Substitutions in a nanobody designed against a putative phage tail fiber protein

The starting design was a 124-residue nanobody, modelled lying across several strands and neighboring loops of a putative phage tail fiber protein S from Pseudomonadota. All structures and effects described here were computed from predicted interfaces, and none was measured.

Target sequence: MPLTVDIKWREQYASSALNRKLAGVLDPGIYWGFAVAPGGGLNVRVFEGADPDYPVSVAVVERDGYSMTVRLDTDETVPILAPGTWHIVLEGSYIVGQDTSAALKAVPSPAPHHVVLAKVVVPEGAAAITTGMISAVGRSEAHPALHVARMVTMVTSLTESLIDARARLTNLERWAQAAGFDPATMY

Starting nanobody: QVQLVESGGGLVQPGGSLRLSCAASGFTDSINTMAWFRQAPGKEREGVSWLRIRGDKATYVDSVKDRFTISRHNANNTVYLQMNMLKPEDTAIYYCAALRFLRGGSPYLVEFYWGQGTQVTVSS

A model of the two together, with the target as the first chain:
């Protein structure tokens, strides 16, 4: 069978081709940061990274077949327009031939392409968002791709089985030596 | 466990300047951000400025950008708000806040510690 090498010298990639190379590796969701806090009045503030060594929030947004890495490197205010149940979401947009964009917004009902940061429940008559109104319910944490998670499970199971098989083989060899058989010559 | 004490408020004429101070005690390494909020008469408390403790990155709401400067002095654990070109609409009680970003349990929420506030009045 002829061998094929799938990388070429001086290769250019369309955005869709680069997206396909990452399929199954980077699931959509929050990888780091995007902390949500009261911003004063009927506003929330979304922050870059909680760790001073990593002061950038990172998420992956999937929309219309495109996987977009979105970074937040400074804090942003998101207004809440009315009482009710709201979700703070990250929305991305990529349209071929146009600029890529991302926005933080408050929506009453997240769409499937949204990355949810927090749920905010604003009572009637509330003058300000408080910490108690904000929860992580529905927050879209990124997970390992299913294939990676299955591979980790399989490797762990095989490792345990191999350890057991080696232990049993060692016991069998001890038994054979006690019975006068040389393990090095046994067939 | 974190205690914040504001000072430096007062009466000033339009176009004038004030510097607010916030002395922090009981401070832990888990505090990521110091902030100033204000509450004008008849209005809700609103954010004004935020300072990242590490790296000294400052951010501001648009209404005070280029007029206010948040800073800190490492030696005395004090955060400042320099307010220049003050306007009557800047009249408010100014509150210092310390923000702790929660890393476990409720992993991306922020815990607030508040000072008692200091009055700033801008009038002719």
């Amino acid at each position: 069978m002829p061998l094929t090498v799938d990388i070429k010298w001086r290769e250019q990639y369309a955005s869709s081709a680069l997206n396909r190379k990452l399929a199954g590796v980077l699931d959509p969701g929050i990888y780091w940061g995007f902390a949500v806090a009261p911003g004063g009045g009927l506003n929330v503030r979304v922050f870059e990274g909680a760790d001073p060594d990593y002061p950038v929030s990172v998420a992956v947004v999937e929309r219309d077949g495109y996987s977009m890495t979105v970074r937040l490197d400074t804090d942003e205010t998101v207004p809440i327009l009315a009482p009710g149940t709201w979700h703070i979401v990250l929305e991305g947009s990529y349209i071929v031939g146009q600029d890529t964009s991302a926005a933080l917004k408050a929506v009453p009902s997240p769409a499937p392409h949204h990355v949810v940061l927090a749920k905010v429940v604003v009572p009637e008559g509330a003058a300000a968002i408080t910490t108690g109104m904000i929860s992580a319910v529905g927050r879209s944490e990124a997970h390992p791709a299913l294939h990676v998670a299955r591979m980790v499970t399989m490797v762990t199971s095989l490792t345990e089985s191999l350890i057991d098989a080696r232990a049993r083989l060692t016991n069998l060899e001890r038994w054979a030596q006690a019975a006068g058989f040389d393990p090095a010559t046994m067939y | 466990q974190v205690q914040l004490v504001e000072s430096g408020g007062g009466l000033v004429q339009p176009g004038g300047s004030l510097r607010l101070s916030c002395a922090a005690s009981g401070f832990t390494d888990s505090i990521n951000t110091m902030a100033w909020f204000r509450q004008a008469p008849g209005k809700e408390r609103e954010g004004v400025s935020w300072l990242r403790i590490r790296g000294d990155k400052a951010t501001y709401v648009d209404s005070v950008k280029d007029r206010f400067t948040i800073s800190r002095h490492n030696a005395n654990n004090t955060v400042y708000l320099q307010m220049n070109m003050l306007k009557p609409e800047d009249t408010a009680i100014y509150y210092c806040a310390a923000l702790r970003f929660l890393r476990g349990g409720s992993p991306y929420l922020v815990e607030f510690y508040w000072g008692q506030g200091t009055q700033v009045t801008v009038s002719s």

Numbering runs sequentially along each chain, without an antibody numbering scheme. The binder's CDR2 faced the target's F47 and the acidic E48 and D75, while its CDR3 lay over A37, P38, F47 and A50. The framework also took part, meeting the target's G39, G40 and G41. Each variant was made from the baseline, meaning the best design up to that point, and compared with it. All substitutions were in the binder.

The first variant, R52->T + K57->R, ranked lower than the starting design. In CDR2, R52 had rested against the target's F47 and formed salt bridges with E48 and D75. K57 had also paired with E48 and hydrogen-bonded to the backbone of the target's D73. The variant could not be placed reliably, so its contacts were unknown. Threonine lacks arginine's reach and charge, which may explain the loss, but the substitutions could not be judged separately. Neither was kept.

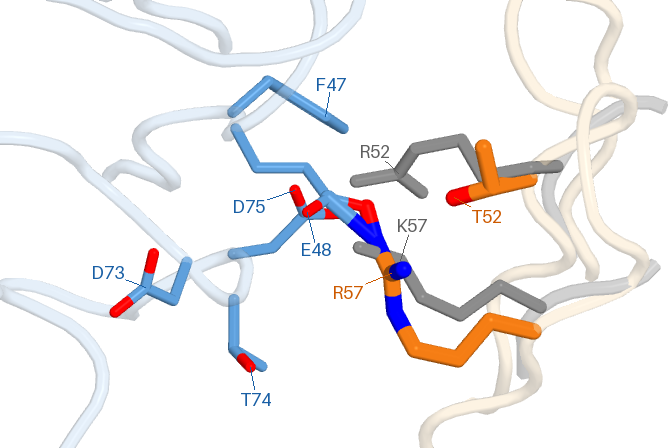
R52->T + K57->R near the target's F47, E48 and D75, with old side chains in gray, new ones in orange and target residues in blue. Dashes in these pictures mark polar contacts in a single prediction; the text goes by what most predictions agree on, which may be fewer bonds.

F101->S, in CDR3, was predicted to be very harmful. The phenylalanine had packed against the target's F47 and A50, and with serine no dependable binding pose emerged. A small polar side chain probably left this nonpolar patch uncovered, and F101 stayed.

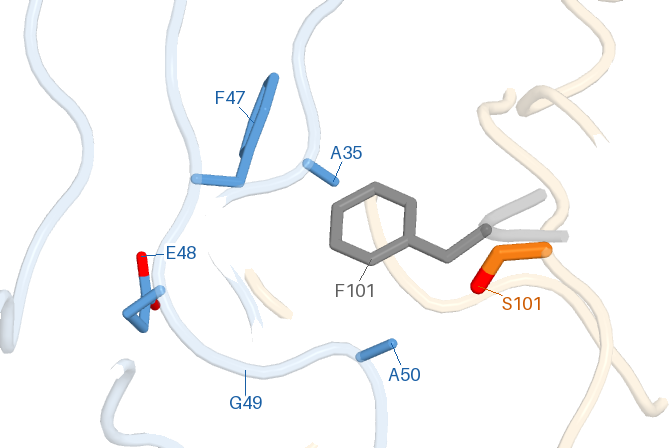
F101->S near the target's F47 and A50, with the variant laid onto the earlier design's pose.

The pair T33->G + K57->L was expected to hurt badly. T33, in CDR1, had only grazed the target's F47, while K57 had bonded to E48 and D73. The variant's placement was uncertain. Glycine removes a side chain and loosens the backbone, and leucine's side chain cannot make polar bonds, so either could have contributed. Both were dropped.

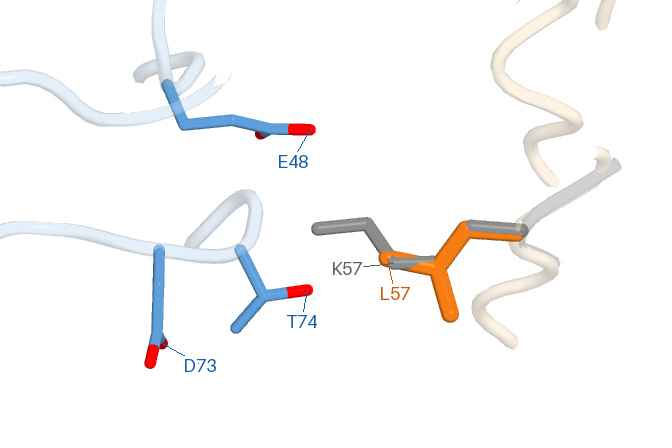
K57->L near the target's E48, D73 and T74, with the variant laid onto the earlier design's pose.

With F101->Y, the design ranked far lower. Tyrosine retains the ring that had met the target's F47 and A50 and adds only a hydroxyl, yet no trustworthy pose was found. The old contacts did not explain so large a drop, and the substitution was set aside.

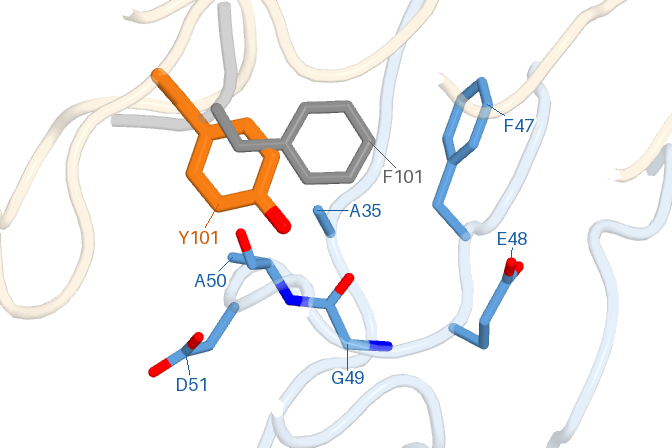
F101->Y near the target's F47, G49 and A50, with the variant laid onto the earlier design's pose.

W50->E was predicted to be strongly deleterious. This CDR2 tryptophan had lain against the target's R45 and F47, and without it the complex could not be modelled with confidence. Glutamate might in principle pair with that arginine, but it offers nothing like the broad, flat indole ring, whose packing was probably what mattered. W50 was retained.

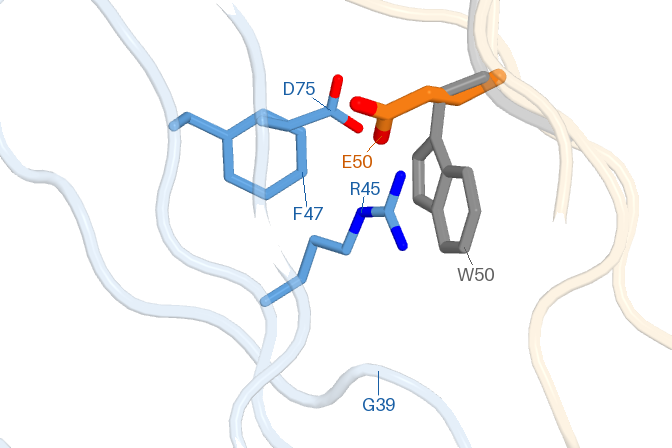
W50->E near the target's R45, F47 and D75, with the variant laid onto the earlier design's pose.

The L99->D variant was predicted to bind much more weakly. L99, in CDR3, had also packed against the target's F47, and the aspartate version had no well-defined position on the target. Burying a carboxylate against an aromatic ring costs it the surrounding water and supplies no charged partner, a likely reason for the result. The starting design remained the baseline.

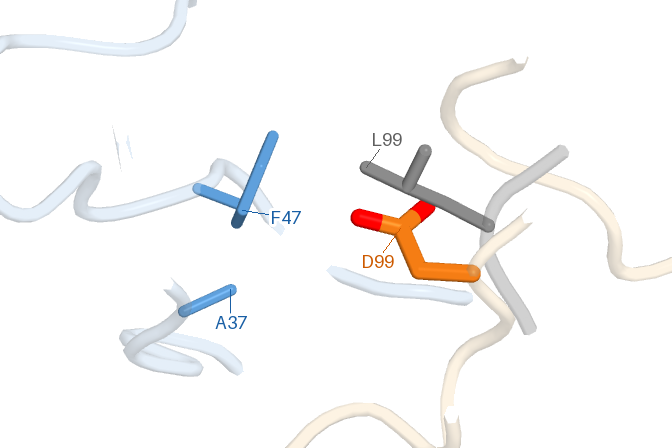
L99->D near the target's A37 and F47.

N32->D + G55->S ranked higher and became the new baseline. In CDR1, N32 had hydrogen-bonded to the backbone of the target's A50, whereas D32 simply rested against that residue. In CDR2, G55 had made no consistent contact, and S55 just brushed the target's P52. Elsewhere, the binder's F112 lost touch with the target's A37. These changes did not account for the gain, and neither substitution could be credited alone.

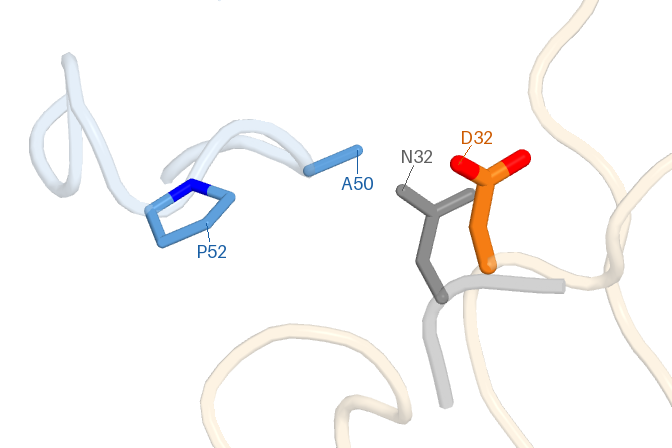
N32->D near the target's A50 and P52.

T59->I was expected to hurt severely. T59, in CDR2, had both packed against and hydrogen-bonded to the target's D75, and the isoleucine variant gave no credible pose. Isoleucine shares threonine's branched shape but is larger and has no hydroxyl, so it probably crowded the carboxylate while denying it a partner. The baseline kept T59.

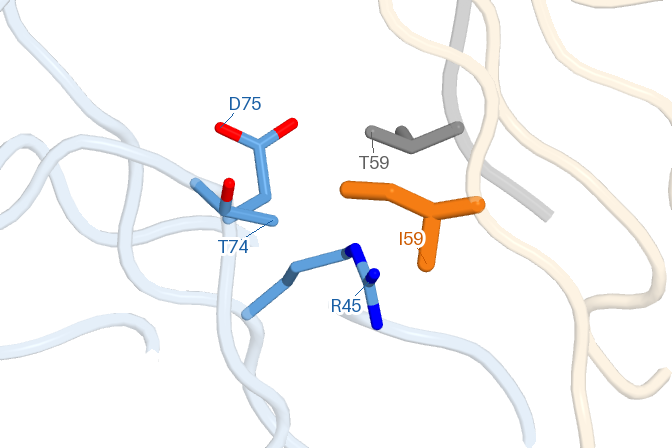
T59->I near the target's R45, T74 and D75.

F112->M, late in CDR3, was predicted to be helpful and was carried forward. The phenylalanine had by then been packing only against the target's P38. Methionine held that contact and also reached T131, in a target helix. In addition, the binder's E44 gained a hydrogen bond to the backbone of the target's L42, and the binder's Y108 settled against the target's R139. A flexible nonpolar chain may have fitted this spot better than a rigid ring.

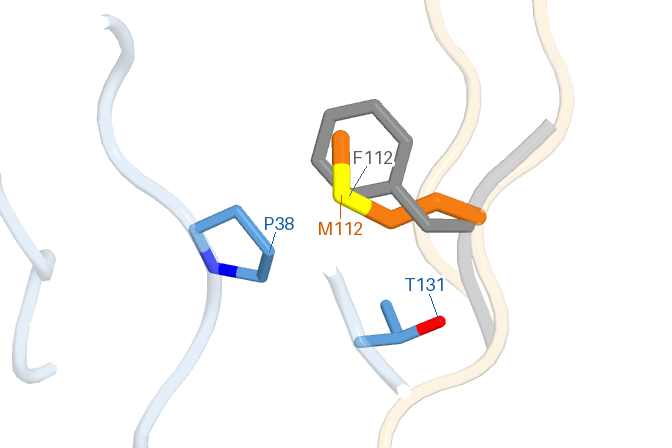
F112->M near the target's P38 and T131, with the old binder laid onto the new pose.

F27->L, in CDR1, was predicted to be neutral. Neither side chain made lasting contact with the target, which was consistent with the lack of effect. The bond from the binder's E44 to the target's L42 disappeared at no evident cost, suggesting that it contributed little. The baseline was unchanged.

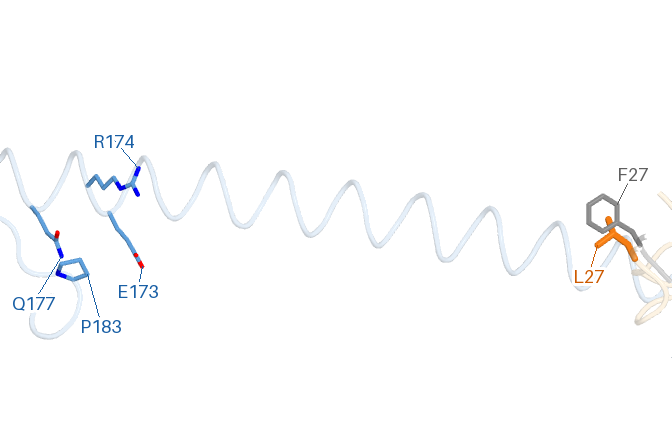
F27->L, shown with the target's E173, R174, Q177 and P183.

F101->Y, now made on the baseline carrying D32, S55 and M112, was predicted to be harmless. F101 had packed against the target's A35, F47 and A50, while Y101 kept A35 and A50 and exchanged F47 for G49. Nearby, the binder's Y108 formed a backbone hydrogen bond with the target's V36, and the binder's L109 met I134 and A136, though the E44 bond to L42 was again lost. Tyrosine brought no net gain and was not adopted. Its contrast with the earlier attempt suggested that tolerance for a substitution can depend on the rest of the binder.

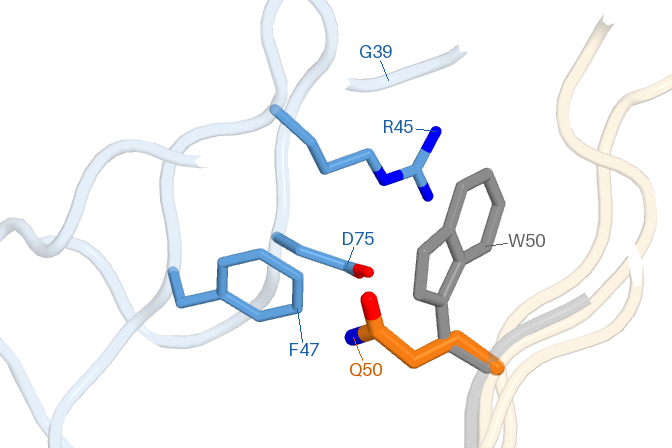
W50->Q near the target's R45, F47 and D75, with the variant laid onto the earlier design's pose.

The T33->V variant was predicted to bind much more tightly and took over as the baseline.

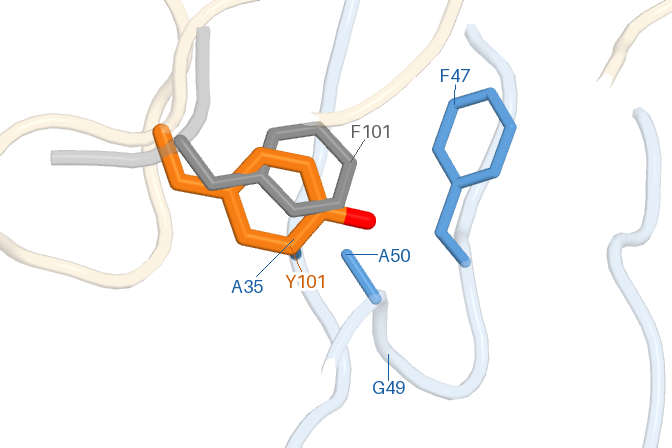
Wait—the order above needs correcting: W50->Q came before the second F101->Y variant. The complete account from that point follows.

W50->Q, made on the baseline carrying D32, S55 and M112, ranked far lower and was discarded. The tryptophan's packing against the target's R45 and F47 gave way to an uncertain pose. Since uncharged glutamine fared as poorly as glutamate, loss of the large ring was a likelier cause than charge.

In the T33->V variant, which followed the second F101->Y, valine packed fully against the target's F47, which threonine had only grazed. The binder's R52, F101 and L109 also gained contacts with the target's A50, G49 and A136, respectively. Valine has a methyl where threonine has a hydroxyl, so it probably completed the nonpolar surface around F47 without adding bulk.

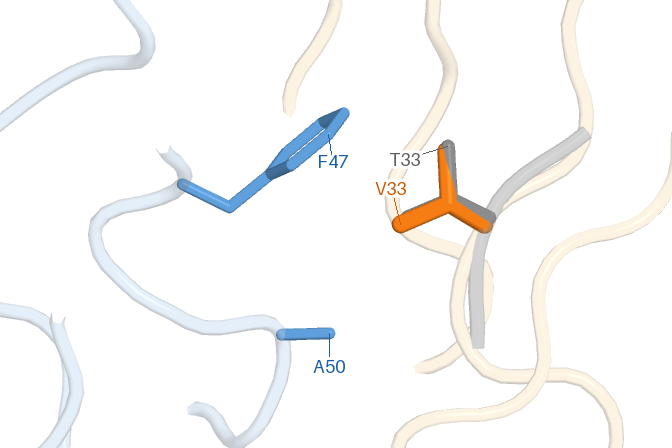
T33->V near the target's F47 and A50.

K57->Q ranked about level with the baseline. Glutamine preserved the hydrogen bond to the backbone of the target's D73 but gave up the salt bridge to E48 and the packing against T74. That salt bridge thus seemed dispensable, perhaps because the binder's R52 also paired with E48. With nothing gained, K57 stayed.

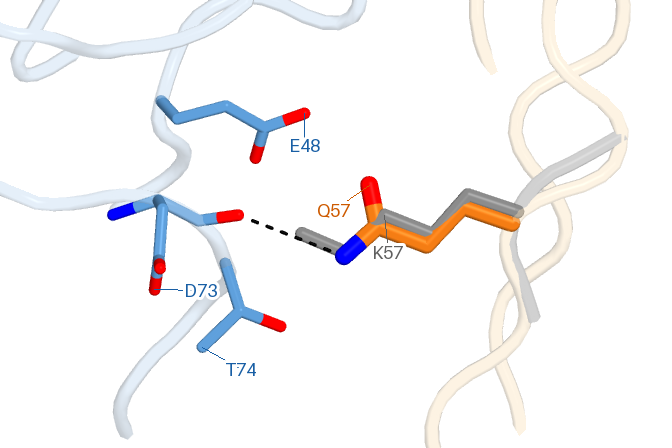
K57->Q near the target's E48, D73 and T74.

R52->V + V110->I was predicted to be highly deleterious and was rejected. R52 had packed against the target's F47, A50 and D75 and formed salt bridges with E48 and D75, whereas V52 hardly reached F47 and E48. In CDR3, I110 met the target's A37 just as valine had. The binder's R54 lost a salt bridge to the target's D51, and F101 left G49. New contacts, including a hydrogen bond from the binder's T59 to the target's R45, did not compensate. Losing R52 was the likelier cause, although it was never substituted alone.

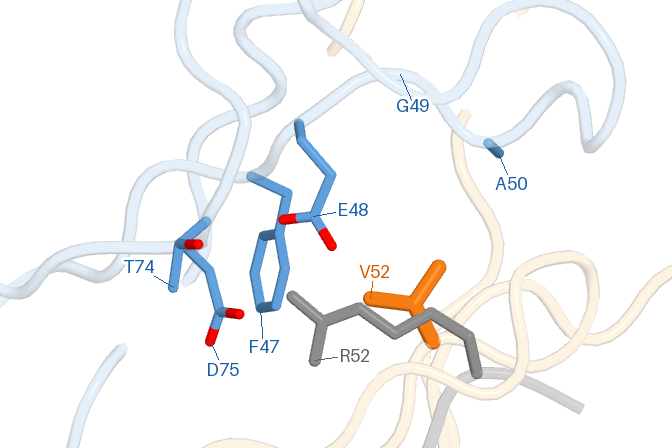
R52->V near the target's F47, E48, A50 and D75.

The best design overall carried N32->D + T33->V + G55->S + F112->M. It ranked far higher than the start, with a confidently predicted interface.

Final nanobody: QVQLVESGGGLVQPGGSLRLSCAASGFTDSIDVMAWFRQAPGKEREGVSWLRIRSDKATYVDSVKDRFTISRHNANNTVYLQMNMLKPEDTAIYYCAALRFLRGGSPYLVEMYWGQGTQVTVSS

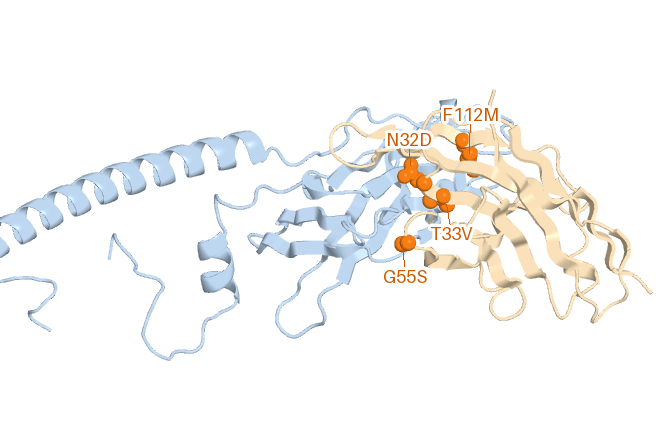
The final complex, with the target in pale blue, the binder in pale orange and side chains that differ from the start as orange spheres.

The predictions favored a binder that surrounds the target's F47 with nonpolar side chains: valine at 33, tryptophan at 50, leucine at 99 and an aromatic ring at 101, where phenylalanine was safer than tyrosine. The target's acidic E48 and D75 appeared to suit a long, positive side chain at binder position 52 and a hydroxyl at 59, while lysine and glutamine both served at 57. Flexible methionine was preferred at 112, against the target's P38 and T131. The predictions argued against small or polar replacements for the large side chains around F47, a purely nonpolar residue at 59, and probably any short, uncharged substitute for R52.